# Reading a minibinder interface, one substitution at a time

The target is a pectinesterase inhibitor domain-containing protein from the Pentapetalae group of flowering plants, and its sequence here may cover just one domain.

Target sequence: MARHPFSKTPKDLAQAAVKVSLSRAKRVSNYLAQVSEAKDLKISKRQRGALSDCVEQISESVEELRQTLSELTHLRVETFRWQMSNAETWASAALTYEDTCLDGFQGVDGKELKSDVKRKIRNVGKVTSNALYMINRLDESRGKA

Starting minibinder, 86 residues: SSSRSRSERSRAAEKAIEKLERIIAALSSVSSSEAKRLVAKALSAIAKMNQKLDPSDPSDQRNMRRLEKAKRQLIAFKSHNRFLRR

The site lies across the target's helices. At its middle are small side chains, Thr89, Ser92, Ala93 and Thr96, accompanied by the aromatic rings of Trp90 and Tyr97. Trp82 lies toward one end, and the acidic residues Glu64, Glu71, Glu88 and Asp103 offer partners for hydrogen bonds and salt bridges. The binder meets this surface mainly with its second helix, with further contacts from its third helix and the loop at its C-terminus.

Each variant is compared with the parent sequence, meaning the best design up to that point. Every rise, fall or unchanged result described here is a computed estimate rather than a measurement, as is every structure.

## 1. Ala40 to Val

Changing binder Ala40 to Val sends computed binding sharply down. In the parent sequence, this alanine on the second helix rests against target Thr96 and Tyr97. With valine there, the binder can no longer be placed on the target with confidence. Valine branches right beside the backbone, so a likely explanation is that the helices approach too closely to admit its extra methyl groups. Alanine stays.

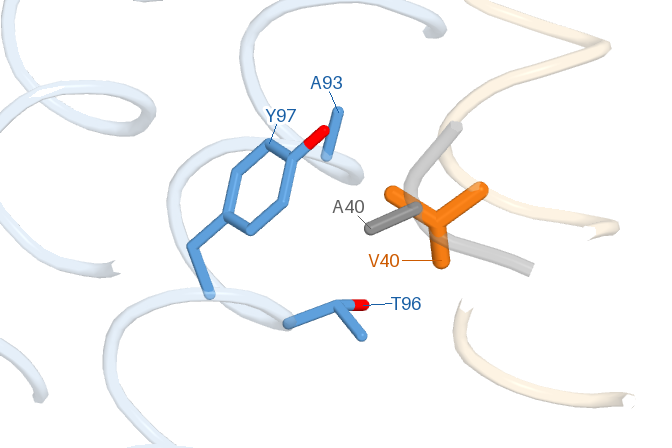
Binder Ala40 to Val, with the old side chain in gray, the new one in orange, and target Ala93, Thr96 and Tyr97 in blue. Throughout, dashed lines are the polar contacts of just the one model drawn; the text goes by what most predictions agree on, which may be fewer bonds.

## 2. Arg85 to Asn

Computed binding holds about level when binder Arg85 becomes Asn. The arginine, in the C-terminal loop, forms a salt bridge with target Asp103, whereas the shorter, neutral asparagine finds no lasting partner. Elsewhere, binder Lys36 gains a contact with target Thr100. Lys36 also pairs with target Asp103, which may be why the arginine's bridge is dispensable. With no clear gain, the substitution is not carried forward.

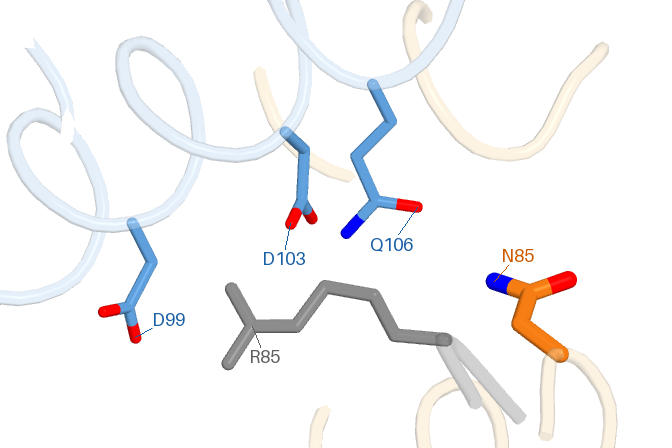
Binder Arg85 to Asn, shown with target Asp99, Asp103 and Gln106.

## 3. Gln51 to Pro

With Pro in place of binder Gln51, computed binding goes down. The glutamine, on the second helix, hydrogen-bonds to target Glu71 and lies against target Trp90. The variant has no reliable modelled position on the target. Proline cannot make that side-chain hydrogen bond, and it lacks the backbone NH that helps hold a helix together, so either loss could contribute. The parent sequence keeps glutamine.

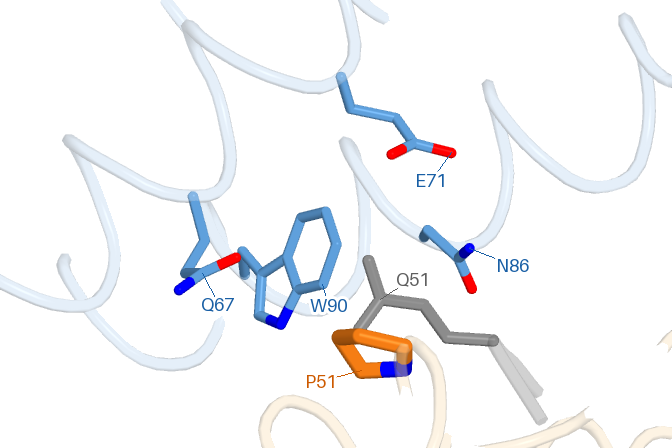
Binder Gln51 to Pro beside target Gln67, Glu71, Asn86 and Trp90.

## 4. Leu43 to Arg

Substituting Arg for binder Leu43 brings computed binding far down. Leucine extends from the second helix onto target Thr89, Ser92 and Ala93, at the heart of the site. These small, uncharged residues suit a compact hydrophobic partner. Arginine is longer and carries a charge that is costly to bury, which probably explains why no convincing complex emerges. Leucine is retained.

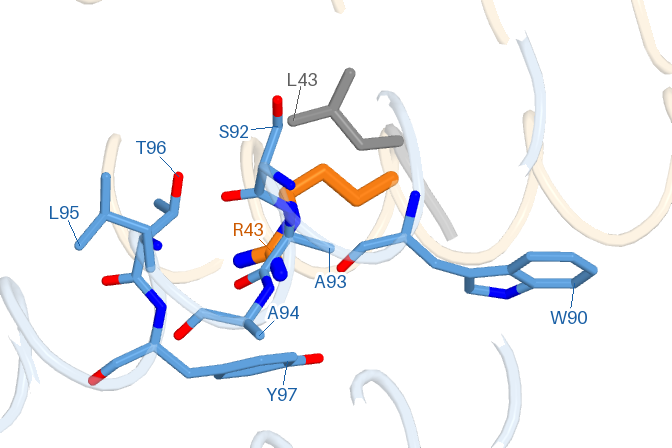
Binder Leu43 to Arg, with the variant laid onto the earlier design's pose, among target Trp90, Ser92, Ala93, Ala94, Leu95, Thr96 and Tyr97.

## 5. Met64 to Gly

Binder Met64 to Gly leaves computed binding essentially unchanged. Methionine on the third helix touches target Trp82, and glycine gives up that contact. In the variant, binder Leu53 and Pro55 meet the same ring instead. Binder Arg37 also gains a salt bridge to target Asp53, while binder Asn50 loses its hydrogen bond to target Asn86. These exchanges may roughly cancel, and the parent sequence stays as it is.

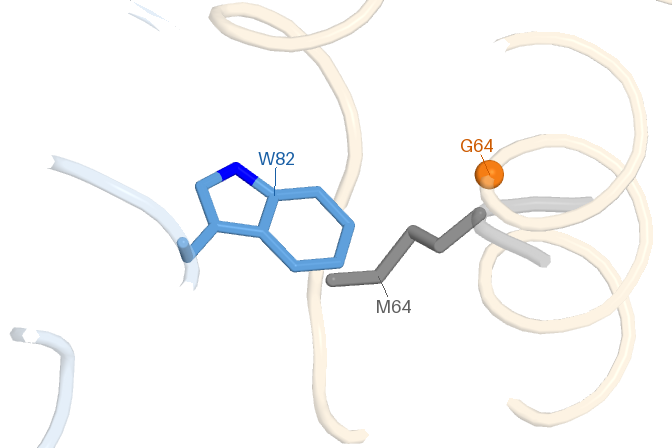
Binder Met64 to Gly next to target Trp82.

## 6. Lys71 to His

Computed binding drops steeply when binder Lys71 is replaced by His. From the third helix, lysine hydrogen-bonds to target Ser85, forms a salt bridge with target Glu88 and leans on target Thr89. The histidine variant cannot be positioned with any certainty. Histidine is shorter, more rigid and mostly uncharged at neutral pH, so it plausibly lacks both the reach and the charge for this job. Lysine stays.

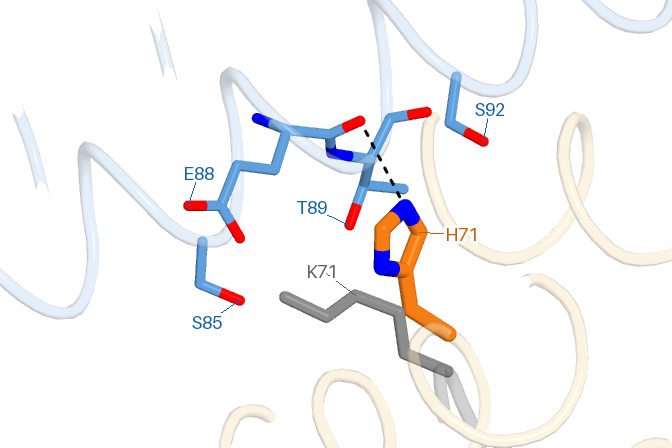
Binder Lys71 to His with target Ser85, Glu88, Thr89 and Ser92.

## 7. Asn50 to Leu

Turning binder Asn50 into Leu causes a large fall in computed binding. This second-helix asparagine sits against target Trp82 and hydrogen-bonds to target Asn86. Leucine is of similar size but has no polar group, and the variant yields no dependable bound arrangement. The Met64 to Gly variant loses the same hydrogen bond at little net cost, so leucine's shape or its hydrophobic tip among polar neighbours may also matter. The substitution is dropped.

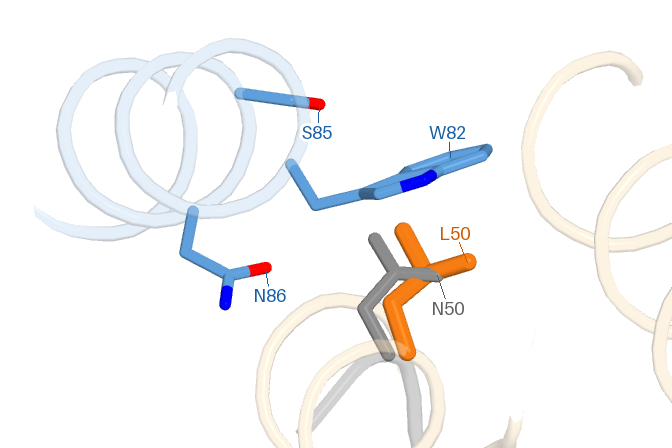
Binder Asn50 to Leu near target Trp82, Ser85 and Asn86.

## 8. Ala47 to Leu

When binder Ala47 becomes Leu, computed binding goes down a long way. The alanine's methyl group tucks against target Thr89 and Trp90, two turns along the helix from binder Ala40. As at that position, a larger side chain leaves the binder's placement uncertain. The likely cause is lack of room, with leucine holding the helices apart. Alanine remains in the parent sequence.

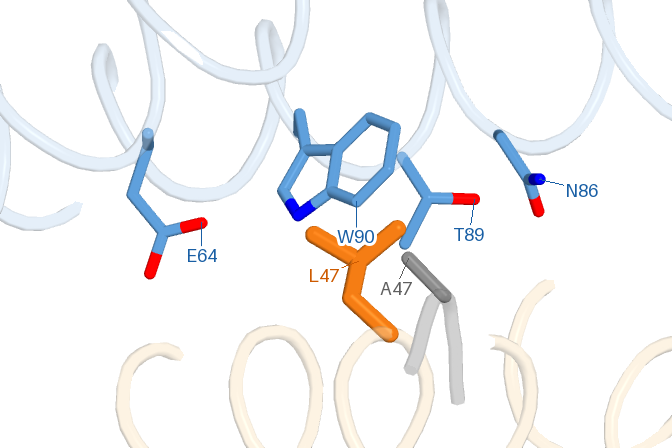
Binder Ala47 to Leu among target Glu64, Asn86, Thr89 and Trp90.

## 9. Lys36 to Arg

Exchanging binder Lys36 for Arg makes little difference to computed binding. Either side chain reaches from the second helix to touch target Asp103 and form a salt bridge with it, suggesting that a long, positively charged residue of either kind will serve. Farther off, binder Pro55 gains contact with target Trp82 as binder Asn50 loses it. The parent sequence keeps lysine.

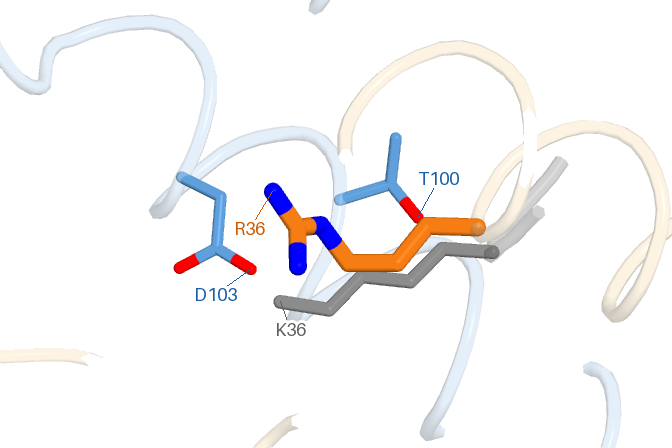
Binder Lys36 to Arg alongside target Thr100 and Asp103.

## 10. Ser44 to Leu

Leu in place of binder Ser44 pushes computed binding strongly down. Serine, on the second helix, hydrogen-bonds to target Glu64. Leucine would remove that bond and put a bulky hydrocarbon near the carboxylate. The variant gives no trustworthy complex, so the effects of lost polarity and added size cannot be separated. Serine is kept.

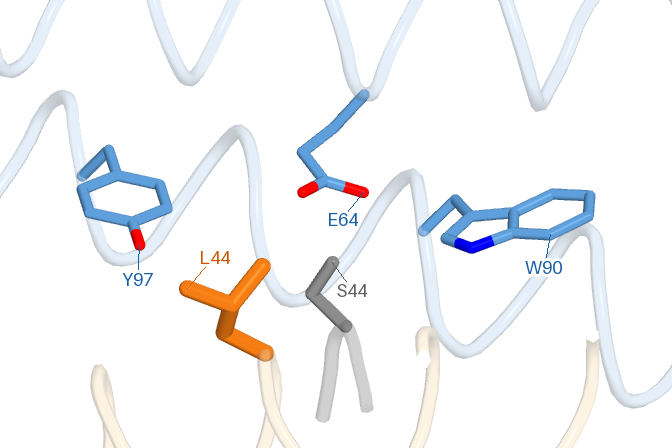
Binder Ser44 to Leu with target Glu64, Trp90 and Tyr97.

## 11. Arg86 to Phe

Changing binder Arg86 to Phe makes computed binding go up. The arginine, at the very end of the chain, has no persistent contact with the target. Phenylalanine settles against target Leu95, Glu98, Asp99, Leu102, Arg122, Gly125 and Lys126. The leucines and the hydrocarbon stems of the charged residues offer a nonpolar surface, and the glycine probably leaves room for a ring. The positive charges in this patch may also have made it unwelcoming to arginine.

Nearby, binder Lys36 gains a salt bridge to target Asp99, and binder Phe83 meets target Thr96. This variant becomes the parent sequence.

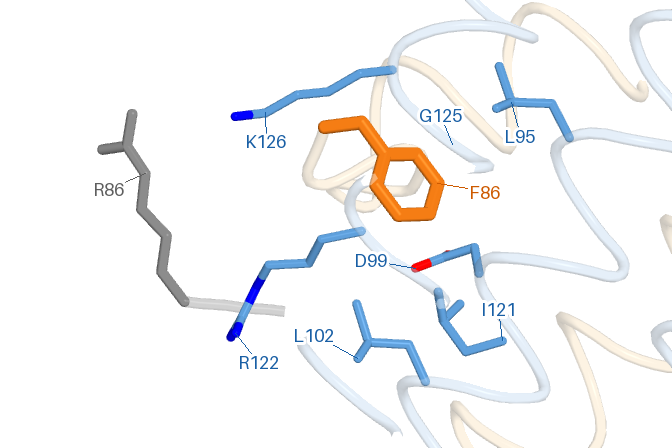
Binder Arg86 to Phe, with the old binder laid onto the new pose, amid target Leu95, Asp99, Leu102, Ile121, Arg122, Gly125 and Lys126.

## 12. Gln51 to Pro

Binder Gln51 to Pro, now made alongside Phe86, takes computed binding far down. Glutamine again supplies a hydrogen bond to target Glu71 and a contact with target Trp90, and the proline variant again has no well-defined place on the target. The added contacts at the C-terminus apparently cannot offset this disturbance to the second helix. The substitution is set aside.

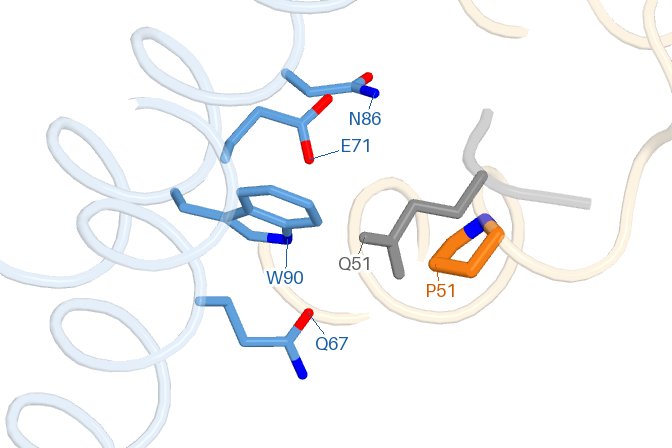
Binder Gln51 to Pro, shown with target Gln67, Glu71, Asn86 and Trp90.

## 13. Leu43 to Phe

Computed binding falls heavily with Phe replacing binder Leu43. Leucine's fit against target Thr89, Ser92 and Ala93 gives way to a complex too uncertain to interpret. Phenylalanine is hydrophobic, so buried charge cannot explain this loss as it might for arginine. Both replacements are larger than leucine, which points to a limit on size or shape. Leucine stays.

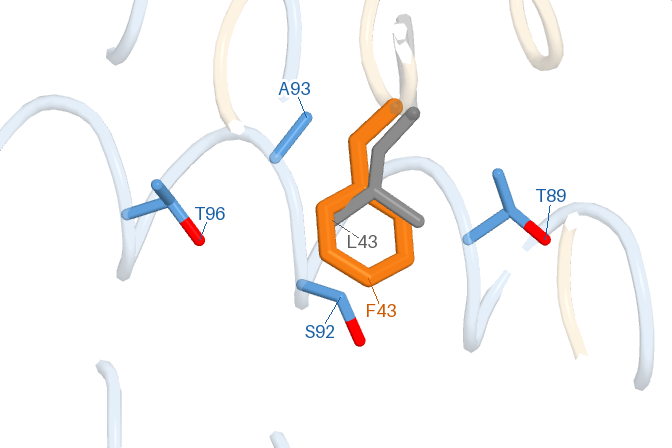
Binder Leu43 to Phe beside target Thr89, Ser92, Ala93 and Thr96.

## 14. Gln51 to Ser

Swapping binder Gln51 for Ser moves computed binding down. Serine still touches target Trp90, but the hydrogen bond to target Glu71 is gone, presumably because the short side chain cannot span the gap. Together with the proline variants, this suggests that the position benefits from a long polar residue that sits comfortably in a helix. Glutamine is retained.

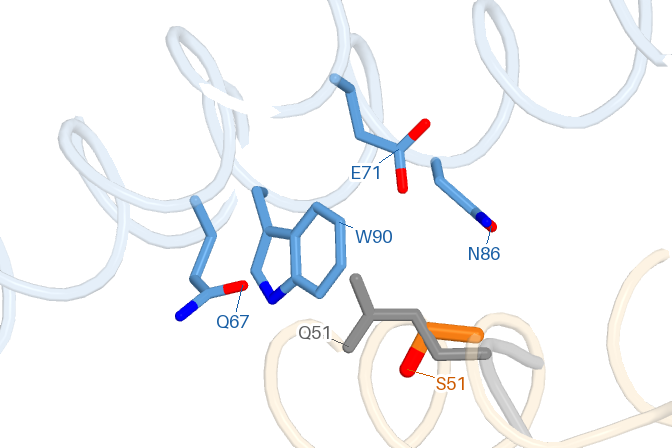
Binder Gln51 to Ser near target Gln67, Glu71, Asn86 and Trp90.

## 15. Arg72 to Gln

With binder Arg72 changed to Gln, computed binding goes down sharply. Neither residue at this third-helix position keeps a contact with the target, but the second helix changes its footing. Binder Lys36, Val39 and Ile46 lose their packing against target Asp103, Thr96 and Thr89, respectively, while binder Ala47 gains a contact with target Asn86.

Direct contacts do not explain the result. Arginine might support the binder's fold, or its charge might help attract this acidic site from a distance. It remains in the parent sequence.

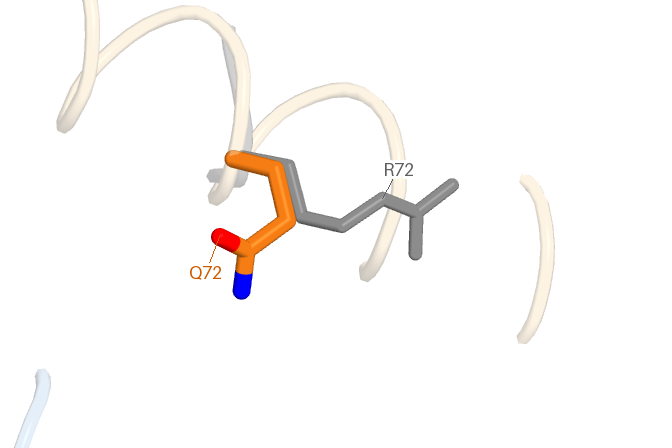
Binder Arg72 to Gln, with no target residue close enough to be drawn.

## 16. Phe86 to Pro

Computed binding goes down when binder Phe86 becomes Pro. The phenylalanine covers the patch around target Leu95, Leu102 and Gly125, whereas proline makes no sustained contact there or elsewhere on the target. Both arginine and proline fail to engage this patch and fare worse than phenylalanine, supporting the idea that the ring's packing is what helps. Phe86 is kept.

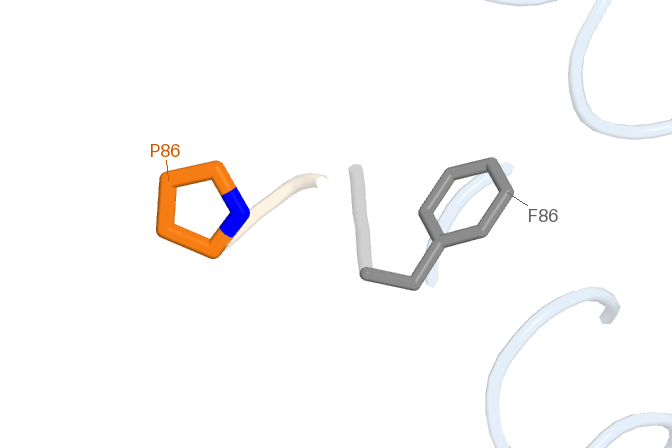
Binder Phe86 to Pro, with the old binder laid onto the new pose and no target residue near enough to be drawn.

## 17. Leu84 to Phe

Replacing binder Leu84 with Phe sends computed binding sharply up. Leucine, in the C-terminal loop, lies against target Leu95 and makes a backbone hydrogen bond to target Asp99. Phenylalanine only grazes target Thr96 and Asp99, so its own contacts do not account for the gain.

Its neighbour, binder Arg85, picks up hydrogen bonds with target Asp99 that involve the backbone of each residue, and binder Arg37 comes against target Thr100. Meanwhile, binder Phe83 leaves target Thr96, and binder Phe86 loses touch with target Arg122 and Lys126. One reading is that the new ring reshapes the loop and seats it more favorably. The substitution is carried forward.

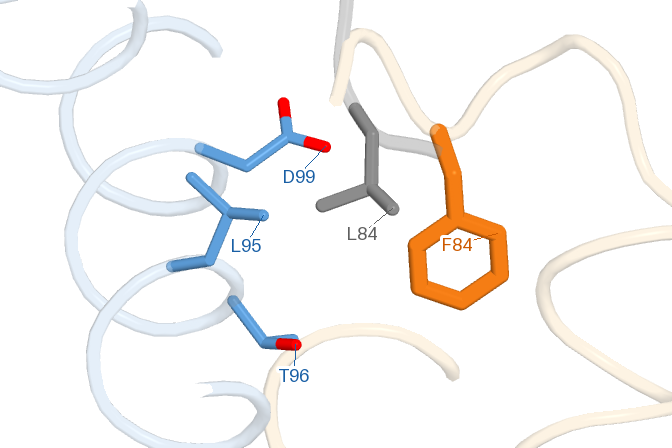
Binder Leu84 to Phe with target Leu95, Thr96 and Asp99.

## The resulting design

The best design overall combines Arg86 to Phe with Leu84 to Phe, and its computed binding is far above that of the starting minibinder.

Final sequence: SSSRSRSERSRAAEKAIEKLERIIAALSSVSSSEAKRLVAKALSAIAKMNQKLDPSDPSDQRNMRRLEKAKRQLIAFKSHNRFFRF

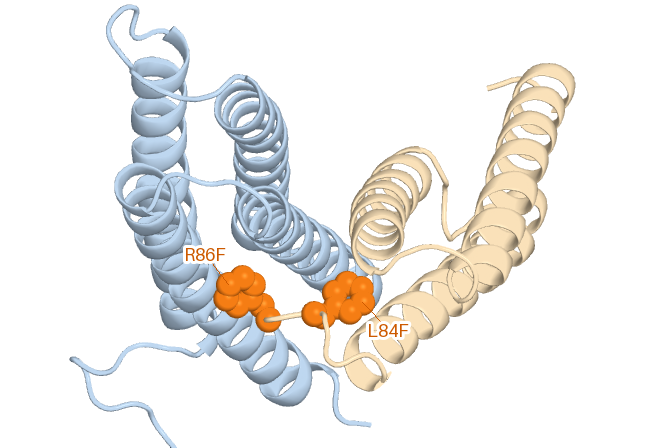
The whole final complex, with the target in pale blue, the binder in pale orange, and the changed side chains, binder Phe84 and Phe86, as orange spheres.

## What this target wants from a binder

The predictions favor a close-fitting helix across the middle of the site. Binder Ala40 and Ala47 provide small side chains against target Tyr97 and Trp90, while binder Leu43 supplies a medium-sized aliphatic one over target Thr89, Ser92 and Ala93.

Around that core, they favor polar side chains of suitable reach. In the final model, binder Ser44 hydrogen-bonds to target Glu64, binder Asn50 to target Asn86, and binder Gln51 to target Gln67, in place of its earlier partner Glu71. Positive charges complement the acidic surface, with binder Lys71 at target Glu88 and binder Lys36 at target Asp99 and Asp103. Arginine serves about equally well at binder position 36. Binder Met64 and Arg85 look replaceable in the starting design, although Arg85 is more deeply engaged in the final one.

At the binder's C-terminus, the predictions favor phenylalanine at position 86, covering target Leu95, Leu102 and Gly125, and at position 84, where the benefit appears indirect.

The binder changes they disfavor are added bulk at positions 40, 43 and 47, leucine at the polar positions 44 and 50, proline or serine at 51, histidine at 71 and proline at 86. They also favor keeping Arg72, which matters to computed binding even without a lasting contact of its own.